# A nanobody against the UPF0102 protein EYP36_06580

A tyrosine on a helix marked this site on EYP36_06580, a UPF0102 protein from Calditrichota, its ring offering greasy faces and a hydrogen-bonding hydroxyl. Nearby lay a strand edge and a tryptophan-bearing tail. All structures and binding outcomes here were computed, not measured.

Target: MSKTAKQQLGRKGEELAAAFLTKQGHKIISRNFRHGKGELDIVSIDSQVVVVSEVKSYLAPPLGAAEFRVNKQKQKQIIQTTYAFLAEHPNLQGMDVRFDVLIVDFSTYPAQIIRHRAAFWDEEGWG

Starting nanobody: QVQLQESGGGLVQAGGSLRLSCTYSGQISSIILLGWFRQAPGKERETVATIPYRDGSTQYADAVKGRFTISRDNAKDTVYLEMNSLKPEDTAVYYCASLSRTSSGLLRLNWGQGTQVTVSS

Structure prediction before any mutation:
Amino acid sequence: MSKTAKQQLGRKGEELAAAFLTKQGHKIISRNFRHGKGELDIVSIDSQVVVVSEVKSYLAPPLGAAEFRVNKQKQKQIIQTTYAFLAEHPNLQGMDVRFDVLIVDFSTYPAQIIRHRAAFWDEEGWG
Amino acid sequence: QVQLQESGGGLVQAGGSLRLSCTYSGQISSIILLGWFRQAPGKERETVATIPYRDGSTQYADAVKGRFTISRDNAKDTVYLEMNSLKPEDTAVYYCASLSRTSSGLLRLNWGQGTQVTVSS
């Protein structure tokens, strides 16, 4: 797959993920937020909770549970980028934050979206 | 809940130094990240520095690198911001914040009330 085709797959996956979240009752408040080296794919509101979703797109079925995980370095980067996001959105003060992983599996028709709610809760990653 | 209280703000001349302190209390075992943020008049609140509660790397905004140092003393339940070579542009209300785990596996951001730092030219 060319670099352009891979980028287009990622963009389509994020569009489908945003639509999925909207159908689930989320209000999308940001896409592709960047601060420093970090990026947040989708930020949304779900029932008074700020939800930060990492989107992973696949053309073939995911091969195992490890493909649903976000490594610890990436988790730390996402959490610190979320701090920067919240500083820029003081109207979100006092809201709880959840980190989800959304898998967009293009190997099926229609494409399947698998949500791993609170997927990178890390017992020891920060403490 | 985690409660945060800042102190140490004040008026200082450009080139001067100031040390901010923030005591944290309540459910402190749930804290994963502490930080200092600031809001200048008419501007959005911005990150100044962050420090993990246990192990990990501190991070700094570009505007303060080399001049400010974040540190913590968990025996005293306190996080500090040492500010050196202060500039009028550093004038702001400085807020302490924590990112904490809830019992349901969610994260919560807690803010202090802020402390004013004014740097005169």

Numbering runs sequentially along each chain, without an antibody scheme. Substitutions were always in the binder, and each trial was compared with the parent sequence, the best design up to that point.

1. In the model, p.Leu107Ser appeared neutral for binding. In CDR3, leucine had rested against target Val97, Phe99 and Trp121. Serine lost that packing but kept the backbone pairing with Val97 and added a hydrogen bond to its main chain, perhaps compensating.

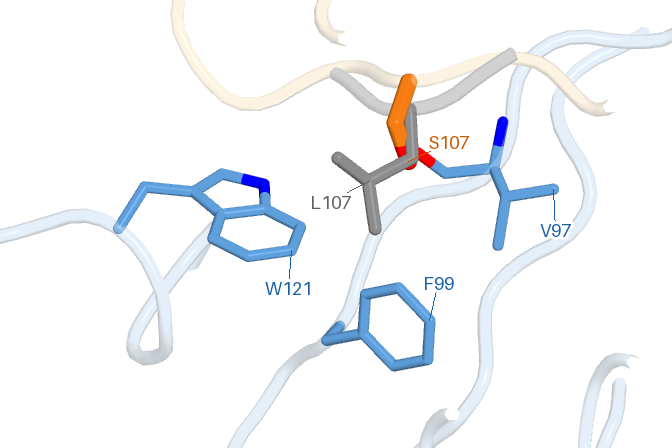
p.Leu107Ser near target Val97, Phe99 and Trp121, with the old side chain gray, the new one orange and target residues blue. Here and below, any dashes link polar atoms that lie close in one sampled model; the text goes by what most predictions agree on, which may be fewer bonds.

2. Predicted binding after p.Leu99Ile was reduced. This CDR3 leucine had lain against the target's helical tyrosine, Tyr83, and hydrogen-bonded to it through its own backbone. The variant could not be placed reliably; isoleucine's branch, closer to the main chain, may have disturbed that fit.

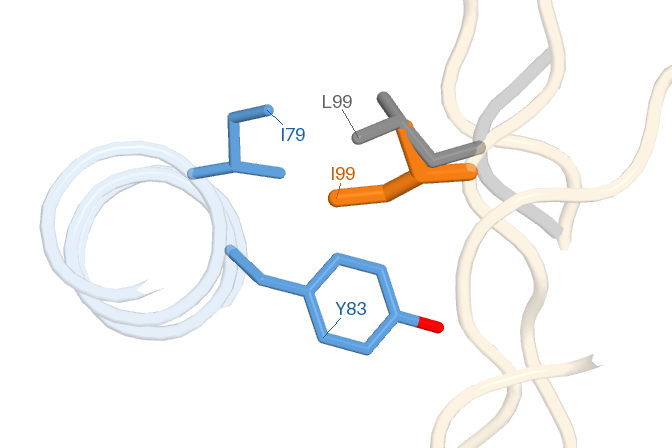
p.Leu99Ile near target Ile79 and Tyr83.

3. The p.Leu99Ile+p.Leu109Val mutant was expected to bind less avidly than the parent sequence. Both CDR3 leucines had touched target Tyr83, with Leu109 also reaching Leu86. No dependable pose emerged. Since Ile99 alone had been unfavorable, valine's share was unclear.

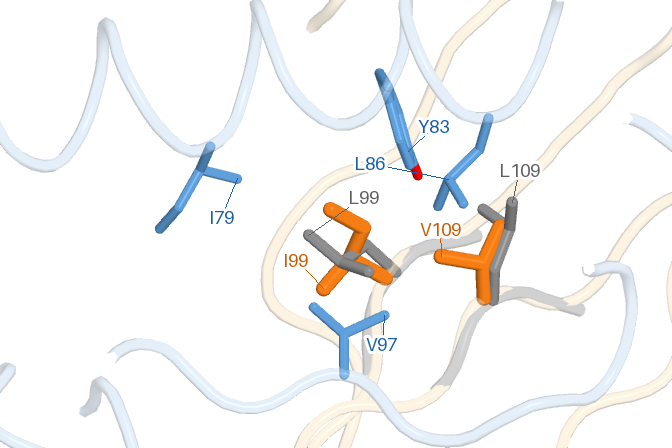
p.Leu99Ile+p.Leu109Val near target Ile79, Tyr83, Leu86 and Val97.

4. Given p.Pro52Lys, the model expected diminished binding. The CDR2 proline had only grazed target Trp126, and the variant's placement was uncertain. Losing so faint a contact explained little; a long, charged side chain may have been hard to accommodate.

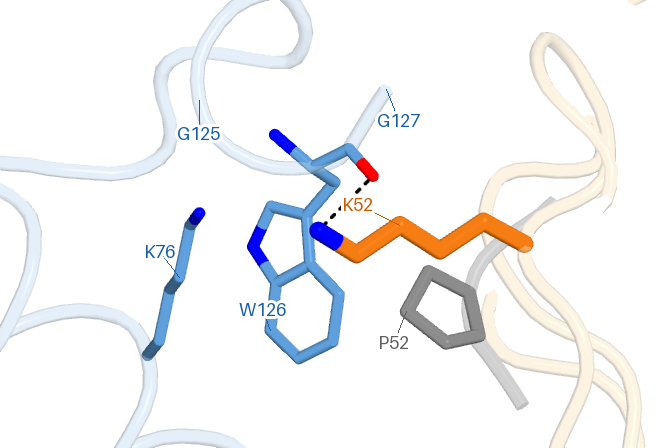
p.Pro52Lys near target Lys76, Gly125, Trp126 and Gly127.

5. By prediction, p.Leu33Ile+p.Ala97Tyr+p.Ser98Tyr+p.Leu106Phe appeared to compromise binding. Binder Leu33 (CDR1), Ala97 and Ser98 (CDR3) had all bordered target Tyr83, while Leu106 lay over Asp96 and Arg98. New rings might have crowded Tyr83, but without a credible pose no single cause stood out.

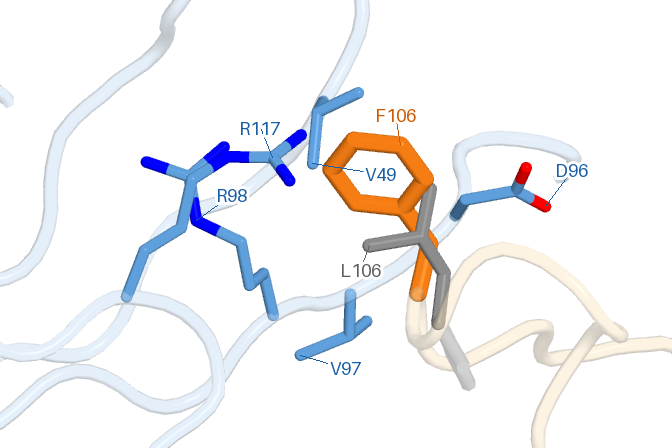
p.Leu106Phe, with the variant laid onto the earlier design's pose, near target Val49, Asp96, Val97, Arg98 and Arg117.

6. Modelled binding after p.Leu109Ile was essentially unchanged. Isoleucine kept leucine's contact with target Tyr83 but lost Leu86, suggesting some latitude in hydrophobic shape here.

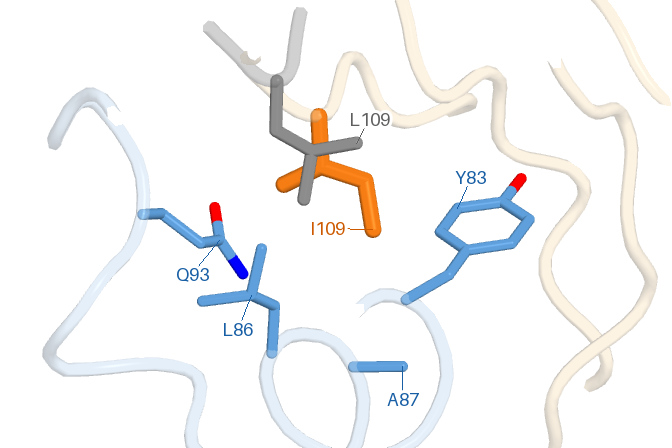
p.Leu109Ile near target Tyr83, Leu86, Ala87 and Gln93.

7. The p.Ile32Met+p.Ala97Gln+p.Ser98Lys+p.Gly105Asn mutant was predicted to bind much as the parent sequence did. In CDR1, Met32 added target Trp121 to the existing Trp126 contact. Binder Gln97 added packing and a hydrogen bond at Tyr83, Lys98 still only brushed it, and Asn105 met target Ala118. Framework Phe37 left Tyr83 as Thr47 arrived. The extra contacts brought no evident net gain.

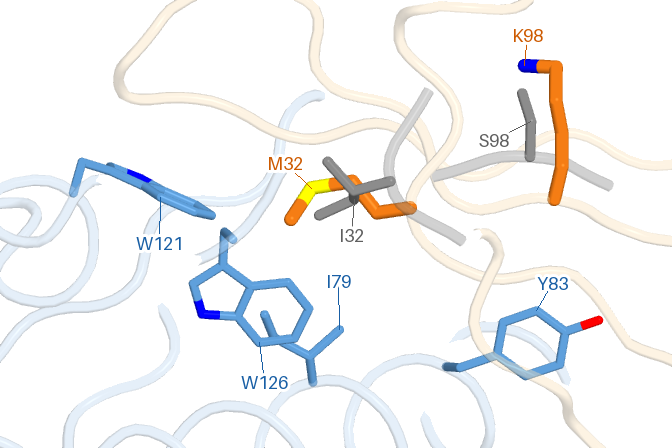
p.Ile32Met+p.Ser98Lys near target Ile79, Tyr83, Trp121 and Trp126.

8. Given p.Pro52Gly, the model expected improved binding. Glycine gave up proline's faint touch on target Trp126 and made no lasting contact, so direct interactions did not explain the gain. Considering lysine's result in trial 4, a small, flexible residue may have let CDR2 settle better. This became the parent sequence.

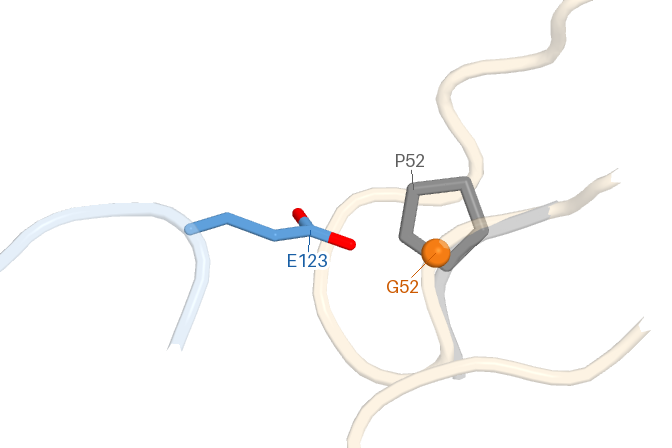
p.Pro52Gly, with the old binder laid onto the new pose, shown with target Glu123.

9. In the model, p.Ile32Thr+p.Leu107Tyr appeared neutral for binding. Binder Ile32 no longer had a steady partner, and threonine merely skimmed target Trp126 and Gly127. Tyr107 lost target Phe99 but retained Trp121 and the Val97 backbone pairing. As with serine, that pairing survived a very different side chain.

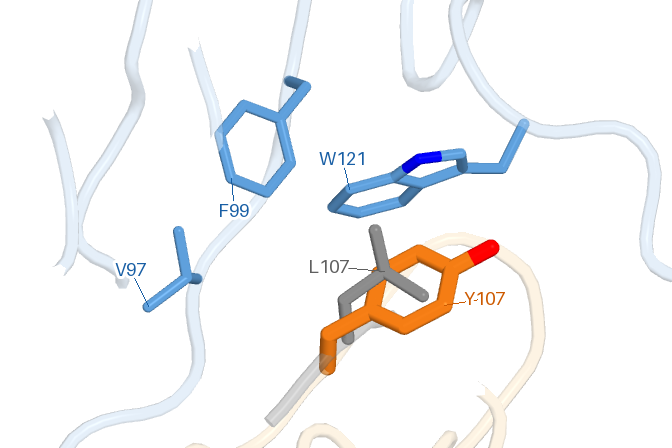
p.Leu107Tyr near target Val97, Phe99 and Trp121.

10. Predicted binding after p.Ile32Arg+p.Gly52Pro+p.Asp55Gly+p.Leu109Ile was sharply reduced, with no trustworthy pose. Of the replaced residues, only Leu109 had steadily touched the target, at Thr82, Tyr83, Leu86 and Val97. Isoleucine had been tolerated there earlier, whereas restoring Pro52 undid a favorable substitution and plausibly contributed.

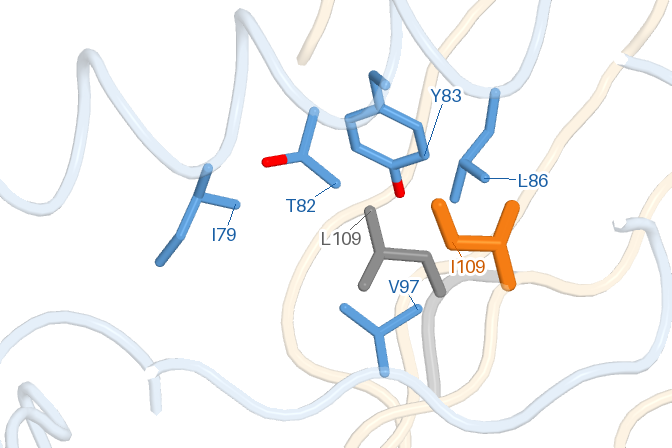
p.Leu109Ile near target Ile79, Thr82, Tyr83, Leu86 and Val97.

11. The p.Gln59Trp+p.Arg108Lys mutant was expected to bind far less avidly, and its placement was unresolved. In CDR2, Gln59 had lightly touched target Lys76; in CDR3, Arg108 had leaned on Gly94 and formed a salt bridge with Asp96. Lysine kept the charge but lacked arginine's broad hydrogen-bonding head, while tryptophan added bulk. Either could have been responsible.

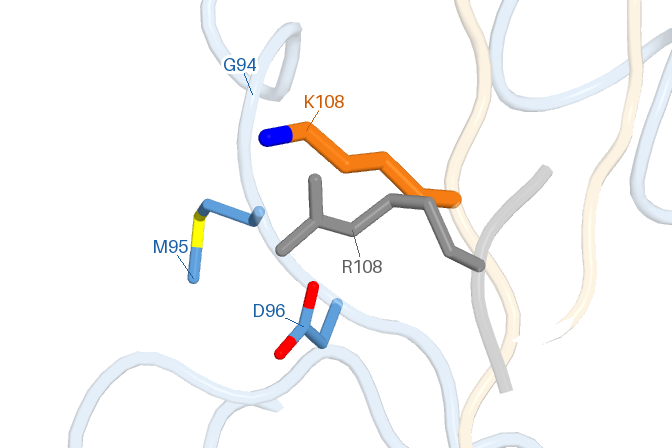
p.Arg108Lys near target Gly94, Met95 and Asp96.

12. Given p.Thr102Val+p.Leu107Val, the model expected greatly improved binding. Binder residue 102, in CDR3, still only grazed target Asp96. Val107 kept the backbone pairing and nestled against target Val97 and Phe99, where leucine had touched Phe99 and Trp121. The pose shifted: the backbones of binder Gly35 and Trp36 now hydrogen-bonded to Tyr83, and binder Glu44 moved away from the like-charged Glu88. Valine's preference for strands may have helped, though neither substitution was tested alone. Both entered the parent sequence.

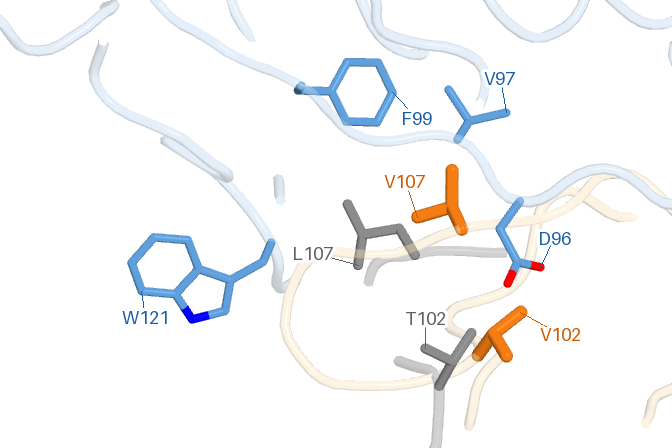
p.Thr102Val+p.Leu107Val near target Asp96, Val97, Phe99 and Trp121.

13. By prediction, p.Ser103Pro+p.Ser104Gly+p.Gly105Arg+p.Leu106Tyr appeared to boost binding. Within CDR3, Pro103 and Gly104 made no steady contact but may have shaped the turn. Arg105 lay against target Ala118 and Trp121, which glycine had only skimmed, and Tyr106 added Val49 and Val97 to leucine's partners, Asp96 and Arg98. Binder Arg101 gained hydrogen bonds to the backbone of target Asp122 and Glu123, and Ser57 bonded to Lys76. Broader coverage plausibly helped, and all four substitutions were carried forward.

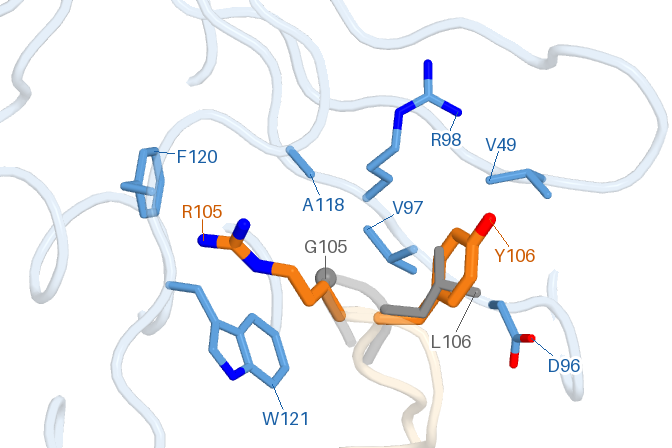
p.Gly105Arg+p.Leu106Tyr near target Val49, Asp96, Val97, Arg98, Ala118, Phe120 and Trp121.

14. Modelled binding after p.Ser57Thr+p.Val107Leu was sharply reduced. In CDR2, Thr57 lost serine's hydrogen bond to target Lys76. Leu107 kept the backbone pairing but traded side-chain contact with Val97 for Ile79, and binder Trp36 lost its bond to Tyr83. The longer leucine may have unsettled the pose from trial 12, although threonine's role could not be separated.

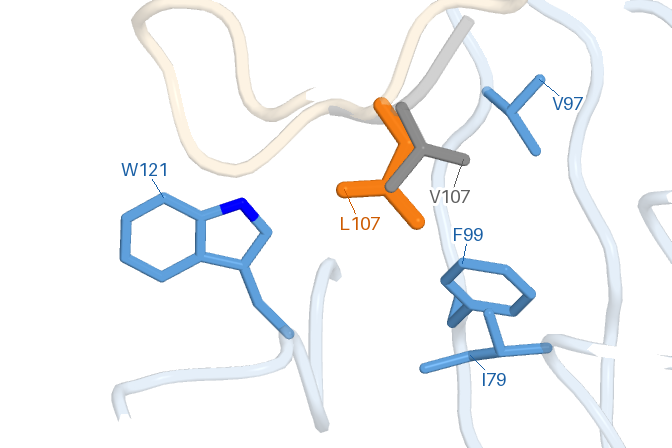
p.Val107Leu near target Ile79, Val97, Phe99 and Trp121.

15. The p.Tyr53Lys+p.Asp55Tyr mutant was predicted to bind less avidly than the parent sequence. In CDR2, residue 53 still only brushed target Gly127. Tyr55 retained aspartate's contacts with Gly127 but lost its salt bridge to Lys76; binder Ser57 also released Lys76, and Arg101 lost part of its hold on the tail. Removing an acid and adding a base probably suited this lysine's neighborhood poorly.

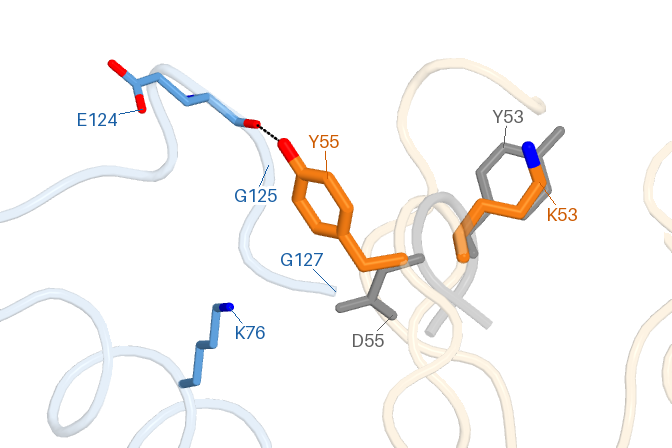
p.Tyr53Lys+p.Asp55Tyr near target Lys76, Glu124, Gly125 and Gly127.

The best design came from trial 13 and combined its substitutions with those of trials 8 and 12. It had a confidently modelled interface and was predicted to bind far better than the start.

Final nanobody: QVQLQESGGGLVQAGGSLRLSCTYSGQISSIILLGWFRQAPGKERETVATIGYRDGSTQYADAVKGRFTISRDNAKDTVYLEMNSLKPEDTAVYYCASLSRVPGRYVRLNWGQGTQVTVSS

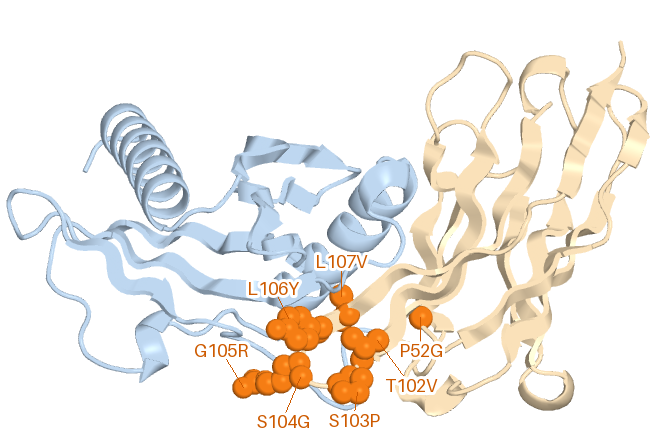
The final complex, with the target pale blue, the binder pale orange and side chains differing from the start as orange spheres.

The predictions favored surrounding target Tyr83 with binder leucines at 33, 99 and 109, while backbone groups at 35 and 36 hydrogen-bonded to it. Along the target strand, they favored backbone pairing to Val97 from a compact valine at binder 107, flanked by an aromatic at 106 and an arginine at 108 facing Asp96. Binder arginines at 101 and 105 covered target Trp121, Asp55 and Ser57 supplied polar partners for Lys76, and Gln59 bonded to Gln80. Glycine was preferred at binder 52.

The clearest things to avoid were isoleucine at binder 99 and lysine at 52, each unfavorable alone. With evidence only from combined substitutions, the predictions also cautioned against crowding Tyr83 with rings, replacing Arg108, returning to leucine at 107 or removing the partners of Lys76.